Student: The target is an orphan protein from Gammaproteobacteria.

Target sequence: MTHDLPLPLYKKLTVTFRVEPGCLGPDGIEHIEGFCKFAKKEVARLDSDFVRWVITPRYDKTLLETEYKTNNKRLDHDKAEKYLRVFGKELDDFEEHLQDKLSLLIDQYLGR

Starting nanobody, numbered sequentially along the chain: DVQLVESGGGLVQPGGSLRLSCAASGFTSGLKVMGWFRQAPGKEREFIGAIKIRRGYTFYAVSEWGRFTISRDNSKNTLYLQMNSLRPEDTAVYYCAASNRYWFGASDGYDYWGQGTLVTVSS

Modelled complex:
Amino acid sequence: MTHDLPLPLYKKLTVTFRVEPGCLGPDGIEHIEGFCKFAKKEVARLDSDFVRWVITPRYDKTLLETEYKTNNKRLDHDKAEKYLRVFGKELDDFEEHLQDKLSLLIDQYLGR
Amino acid sequence: DVQLVESGGGLVQPGGSLRLSCAASGFTSGLKVMGWFRQAPGKEREFIGAIKIRRGYTFYAVSEWGRFTISRDNSKNTLYLQMNSLRPEDTAVYYCAASNRYWFGASDGYDYWGQGTLVTVSS
Repeated sequence: MTHDLPLPLYKKLTVTFRVEPGCLGPDGIEHIEGFCKFAKKEVARLDSDFVRWVITPRYDKTLLETEYKTNNKRLDHDKAEKYLRVFGKELDDFEEHLQDKLSLLIDQYLGR
Repeated sequence: DVQLVESGGGLVQPGGSLRLSCAASGFTSGLKVMGWFRQAPGKEREFIGAIKIRRGYTFYAVSEWGRFTISRDNSKNTLYLQMNSLRPEDTAVYYCAASNRYWFGASDGYDYWGQGTLVTVSS
């Protein structure tokens, strides 16, 4: 299928990553709000033709770390993978790139 | 079910090194991720890092953990944590964890846990 890029918001893949405070060290709870605002700005342009990023603290433990949606409907792993393949991305590679980016951003945010 | 058993903890002087091992047994074919956590007395449990089993990809929570290296041997089912340049603040119980689902650093997402191994860094 042919896609006109950038996609309108309702067609974009919304990728929500919820950051666990323990990922920011023993005092992570003190940093989590500021980190998430920083990280959202830093990843905003990553794949932005078809991805919308949400980076938020994981306060509600009943919610997943990573969540995929399109048109306000949650996608399971298989559907997210099929979506990304339309844009030439493999889900595992996509997630590993995000994890590497987040690790670097944590270092940058904490001055390391 | 999966059983995880840590070993290699003990007393070490500041600046020293330790290598922790985690042996996985049972129905391990469904595991997607194995990782390390630690908890010092009176502190929150911290995520150190993990490895995706299928791809062998390792990731860490904070780069200050760069003194720590996660690896898994080619024979599978054994996870390692190499700890170098140890400091008194590294004193904690270290836990191996694993899951049939993919998780980053949220401990409540890991289905299987070892009993922990104590590491004490003291003069």

Tutor: All structures and outcomes here are computed rather than measured.

Student: In the binder's CDR2, K52 lies against target E96 in a salt bridge. Does K52N improve recognition?

Tutor: No, predicted recognition is about the same, so the parent stays. N52 hydrogen-bonds to E96, and the pose shifts. New salt bridges, from binder R54 to target E96 and binder R55 to target D100, may offset the lost charge.

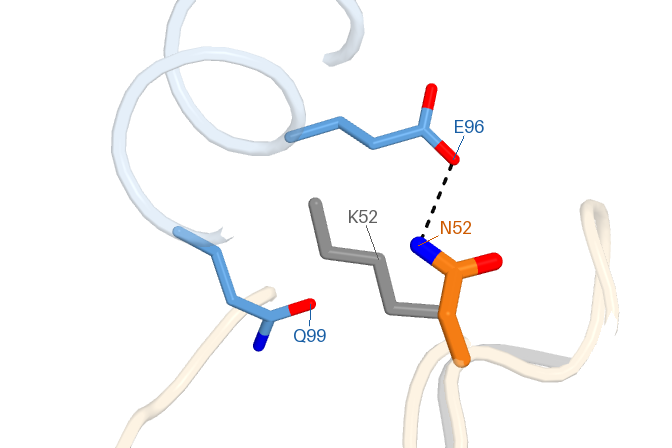
K52N near target E96 and Q99, with the old binder laid onto the new pose (old side chain gray, new orange, target blue). These views use one predicted model apiece and draw its polar contacts as dashes; the description keeps to bonds found in a majority of the models.

Student: In CDR3, F104 touches target F17, C23 and Q99, and its backbone hydrogen-bonds to E65. How is binding affected by F104R?

Tutor: Hardly at all in the prediction, and the parent is kept. The nanobody sits differently, though, with R104 only grazing target L64 and E65, so the tie does not show that arginine fits the phenylalanine's site.

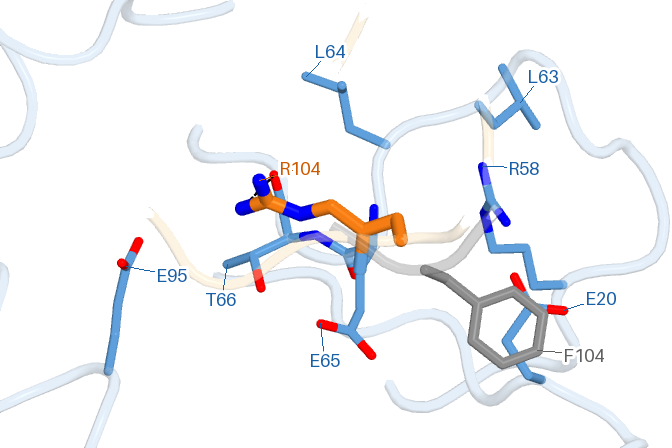
F104R near target L64 and E65, with the old binder laid onto the new pose.

Student: Is F104Y, at the same site, likely to gain or lose affinity?

Tutor: It is predicted to lose affinity. No reliable pose emerges, so contacts cannot explain why, although an added hydroxyl could be costly to bury among nonpolar groups.

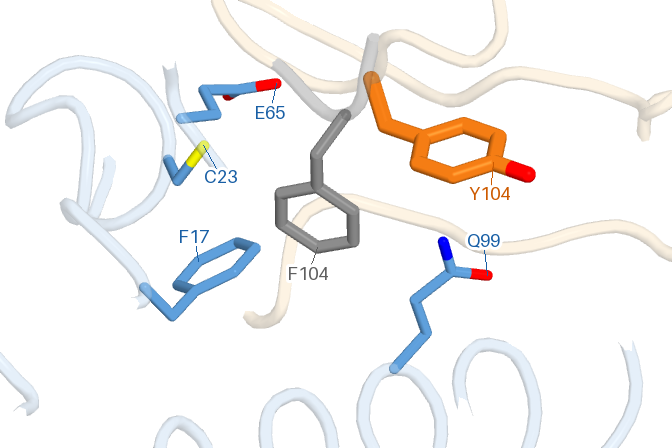
F104Y laid onto the parent's pose, near target F17, C23, E65 and Q99.

Student: Does F104L improve recognition of that patch?

Tutor: Yes, predicted recognition improves, and this design becomes the parent. Leucine keeps the packing against target F17 and C23 and the backbone bond to E65. The pose shifts, and binder R54 gains salt bridges to target D93 and E96. A smaller hydrophobic side chain may let the loops settle better.

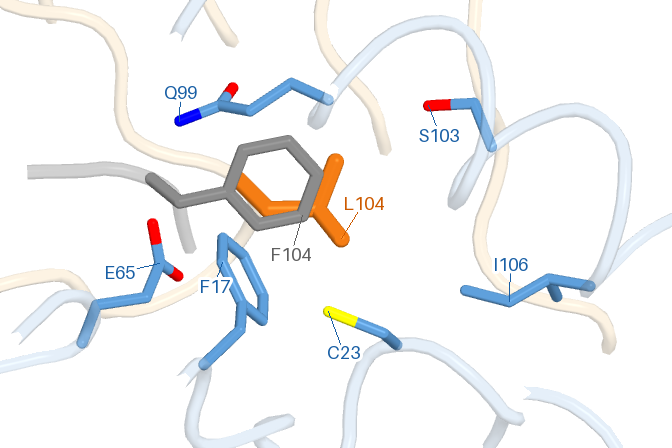
F104L beside target F17, C23 and E65.

Student: Binder K52 now only brushes target Q99, D100 and S103. How is binding affected by K52R?

Tutor: Negatively, the prediction says, so lysine stays. R52 rests on target Q99, hydrogen-bonds to its backbone and to S103, and forms a salt bridge with D100. These contacts look favorable and do not explain the loss.

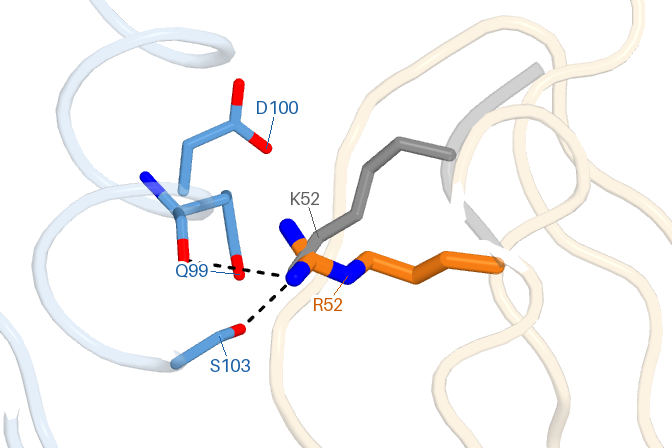
K52R beside target Q99, D100 and S103.

Student: F59 in CDR2 lies against target C23, S103 and I106. Should F59I gain or lose affinity?

Tutor: It is expected to lose affinity. Of those partners, isoleucine keeps only S103, probably because it cannot span the surface the ring covers.

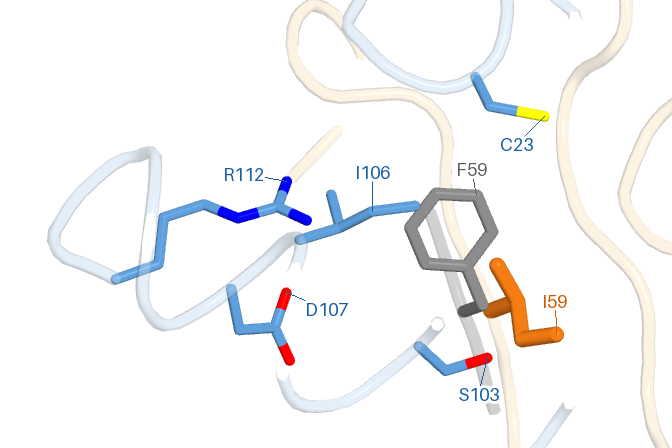
F59I with target C23, S103 and I106.

Student: Does replacing the same ring through F59K improve recognition?

Tutor: No, predicted recognition worsens greatly, and F59 remains. With no dependable pose, I can only suggest that a charge suits this largely nonpolar patch poorly.

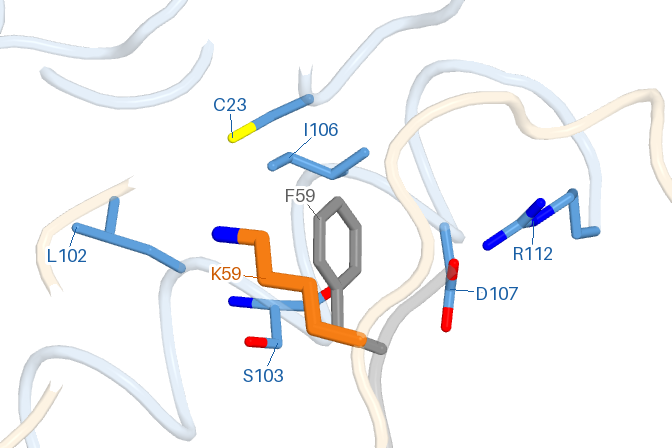
F59K laid onto the parent's pose, near target C23, S103 and I106.

Student: R55 in CDR2 has salt bridges to target E96 and D100 and hydrogen bonds to E96 and H97. What does R55K do to binding?

Tutor: Little, by prediction, so the parent stands. Lysine merely rests against target E96, but binder A61 gains contact with target C23 and a backbone bond to G25, which may compensate.

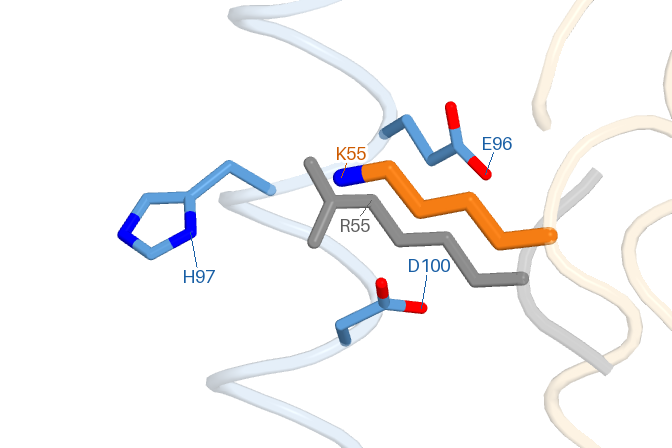
R55K with target E96, H97 and D100.

Student: W103 in CDR3 leans on target E65. Is W103T likely to gain or lose affinity?

Tutor: A gain is predicted, making this the parent. Threonine hydrogen-bonds to target E65 and, through its backbone, to Q99. A small hydroxyl-bearing residue plausibly suits the carboxylate better than a bulky ring does.

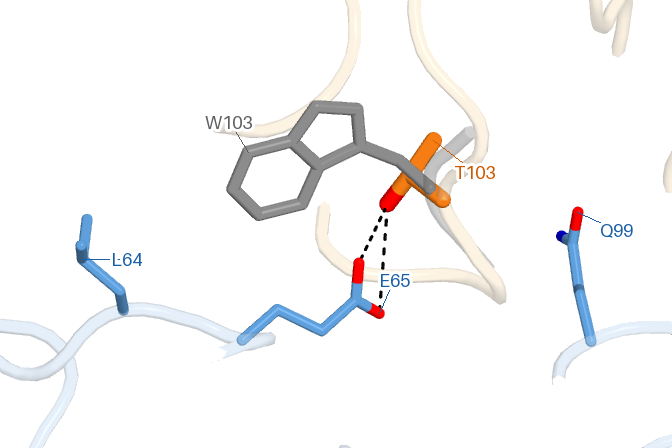
W103T beside target L64, E65 and Q99.

Student: Y57 in CDR2 touches the target's S103 and L104. Does Y57R improve recognition?

Tutor: Yes, modelled recognition improves, and the mutation is carried forward. R57 lies against target D100 in a salt bridge, so matching this acidic helix with a positive charge may help.

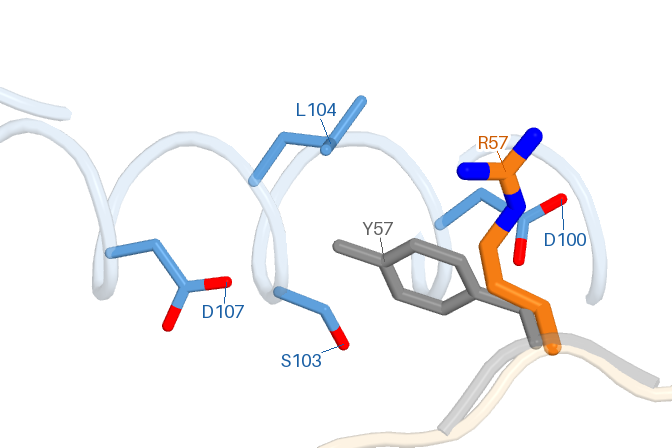
Y57R with target D100, S103 and L104.

Student: In this parent, binder K52 has a salt bridge to target D100. How is binding affected by K52R here?

Tutor: Positively, in the prediction, and this becomes the parent. R52 keeps the bridge, presses against target Q99 and D100, and hydrogen-bonds to S103 and the Q99 backbone. Binder Y102 gains a backbone bond to target Q99, while binder F59 loses target C23 and I106. Similar arginine contacts accompany the earlier loss, so the benefit seems to depend on the intervening W103T, Y57R or both.

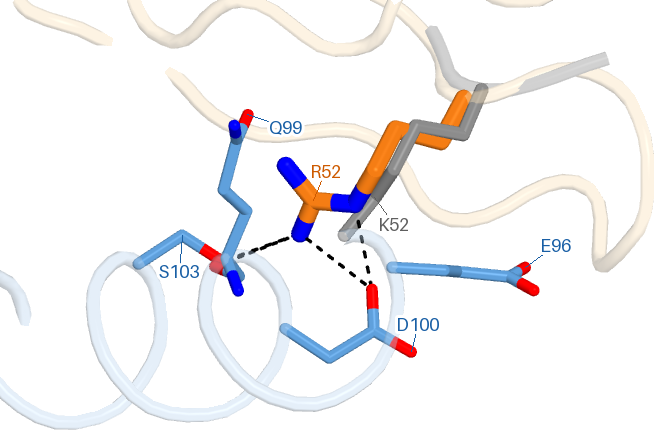
K52R with target E96, Q99, D100 and S103.

Student: Given those arginine contacts, would R52Q gain or lose affinity?

Tutor: It is predicted to lose affinity. Glutamine hydrogen-bonds to target Q99 and D100 but cannot form the salt bridge, which probably matters in this parent.

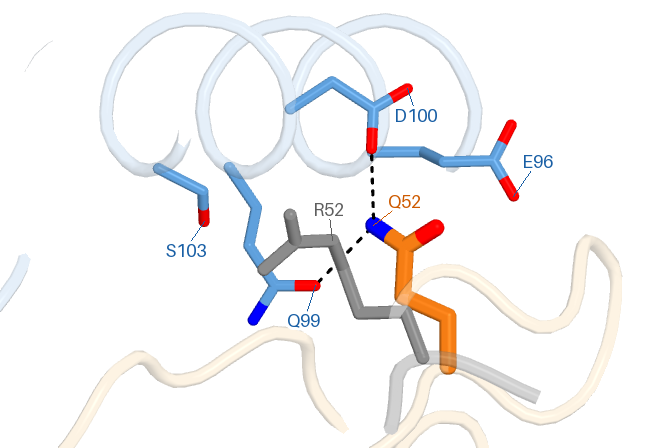
R52Q beside target Q99, D100 and S103.

Student: Binder T103 hydrogen-bonds to target E65 and, by its backbone, Q99. Does T103Y improve recognition?

Tutor: No, computed recognition is far worse. Tyrosine leans on E65 without those bonds, much as tryptophan does, suggesting that a large ring fits poorly here.

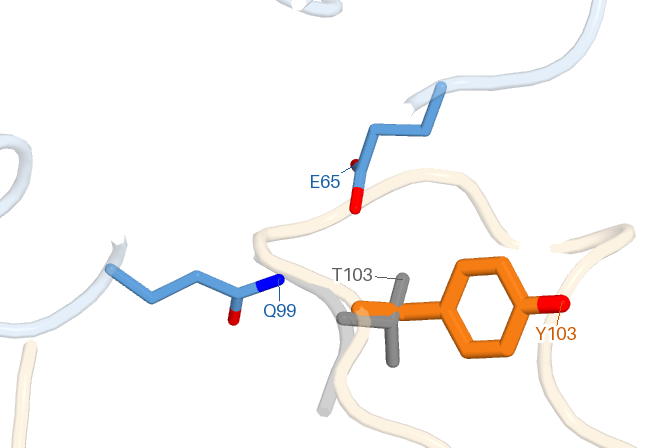
T103Y with target E65 and Q99.

Student: G105 in CDR3 scarcely reaches target C23 and E65. How is binding affected by G105H?

Tutor: Very negatively, the prediction says. Histidine contacts target G22 and C23 and hydrogen-bonds to the C23 backbone, but binder A61 loses its hold on target C23 and G25. The added bulk may displace the framework.

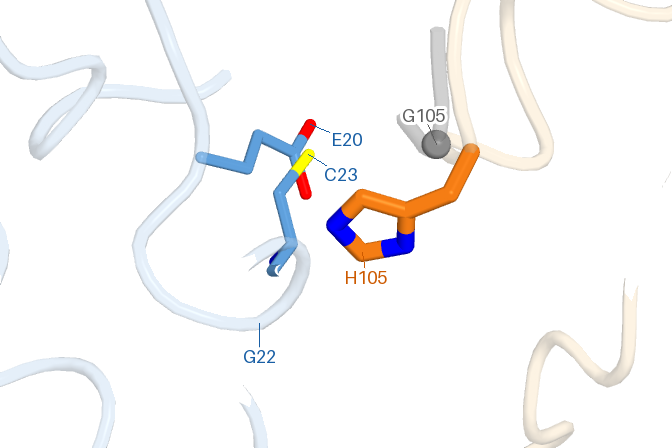
G105H near target E20, G22 and C23.

Student: Binder L104 nestles against target F17, Q99 and L102, with backbone bonds to E65 and Q99. Is L104H likely to gain or lose affinity?

Tutor: A large loss is predicted. Histidine touches target C23 and L102 and hydrogen-bonds to S103, but the F17 contact and backbone bonds disappear. A polar ring seems unable to sit as leucine does.

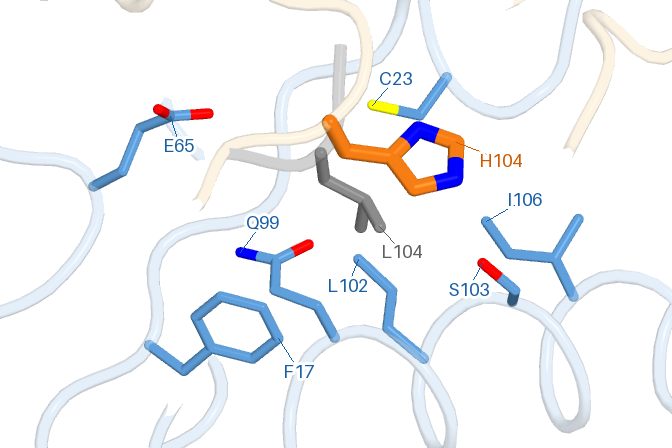
Binder L104H among target F17, C23, L102 and S103.

Student: Back at binder T103, with its bonds to target E65 and Q99, does T103L improve recognition?

Tutor: No, predicted recognition falls sharply, so threonine stays. Leucine retains the backbone bond to Q99 but loses the bond to E65, which points to the threonine hydroxyl as important.

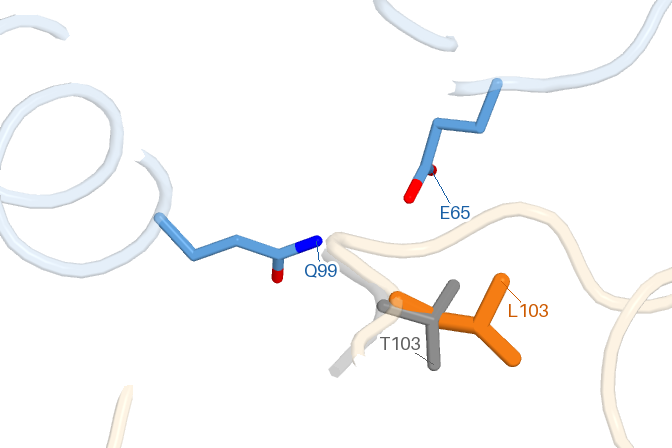
T103L beside target E65 and Q99.

Student: Binder R57 pairs with target D100. How is binding affected by the reversal, R57Y?

Tutor: It isn't, really, as modelled, and the parent is retained. Tyrosine lies against target D100 and S103 and hydrogen-bonds to the backbone of the target's L104. Perhaps this charge matters less once binder R52 engages D100.

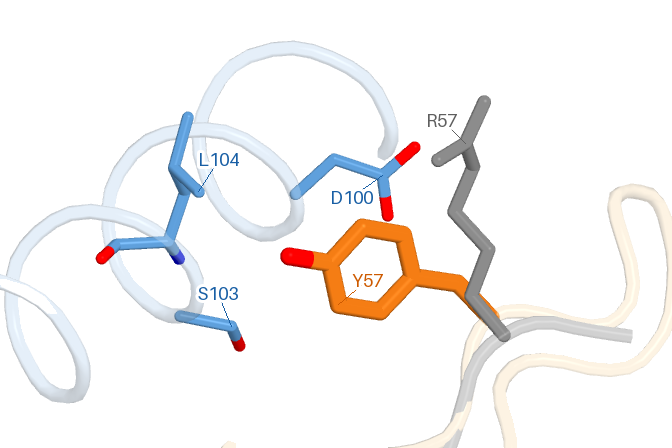
R57Y with target D100, S103 and L104.

Student: Which design is best overall?

Tutor: The one carrying K52R, Y57R, W103T and F104L, predicted to bind far better than the start.

Its sequence is: DVQLVESGGGLVQPGGSLRLSCAASGFTSGLKVMGWFRQAPGKEREFIGAIRIRRGRTFYAVSEWGRFTISRDNSKNTLYLQMNSLRPEDTAVYYCAASNRYTLGASDGYDYWGQGTLVTVSS

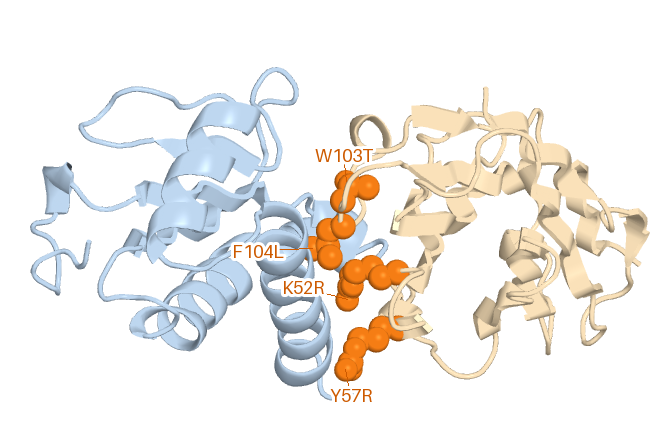
The final complex, with the target pale blue, the binder pale orange and side chains that differ from the start as orange spheres.

Student: What does this target want from a binder?

Tutor: The predictions favor positive side chains along its acidic helix: binder K32 at target D92, binder R54 and R55 at target E96, and binder R52 and R57 at target D100. There is some latitude, since lysine at 55 and tyrosine at 57 can each hold level, and arginine at 52 helps only in the later parent.

In CDR3, they favor a small hydrogen-bonding threonine at 103 for target E65, a compact hydrophobic leucine at 104 for target F17 and L102, and glycine at 105. Binder 59 fares best as phenylalanine, while the framework backbone at 60 to 62 bonds to target R112.

They disfavor isoleucine or lysine at binder 59, large rings or leucine at 103, polar rings at 104 and histidine's bulk at 105.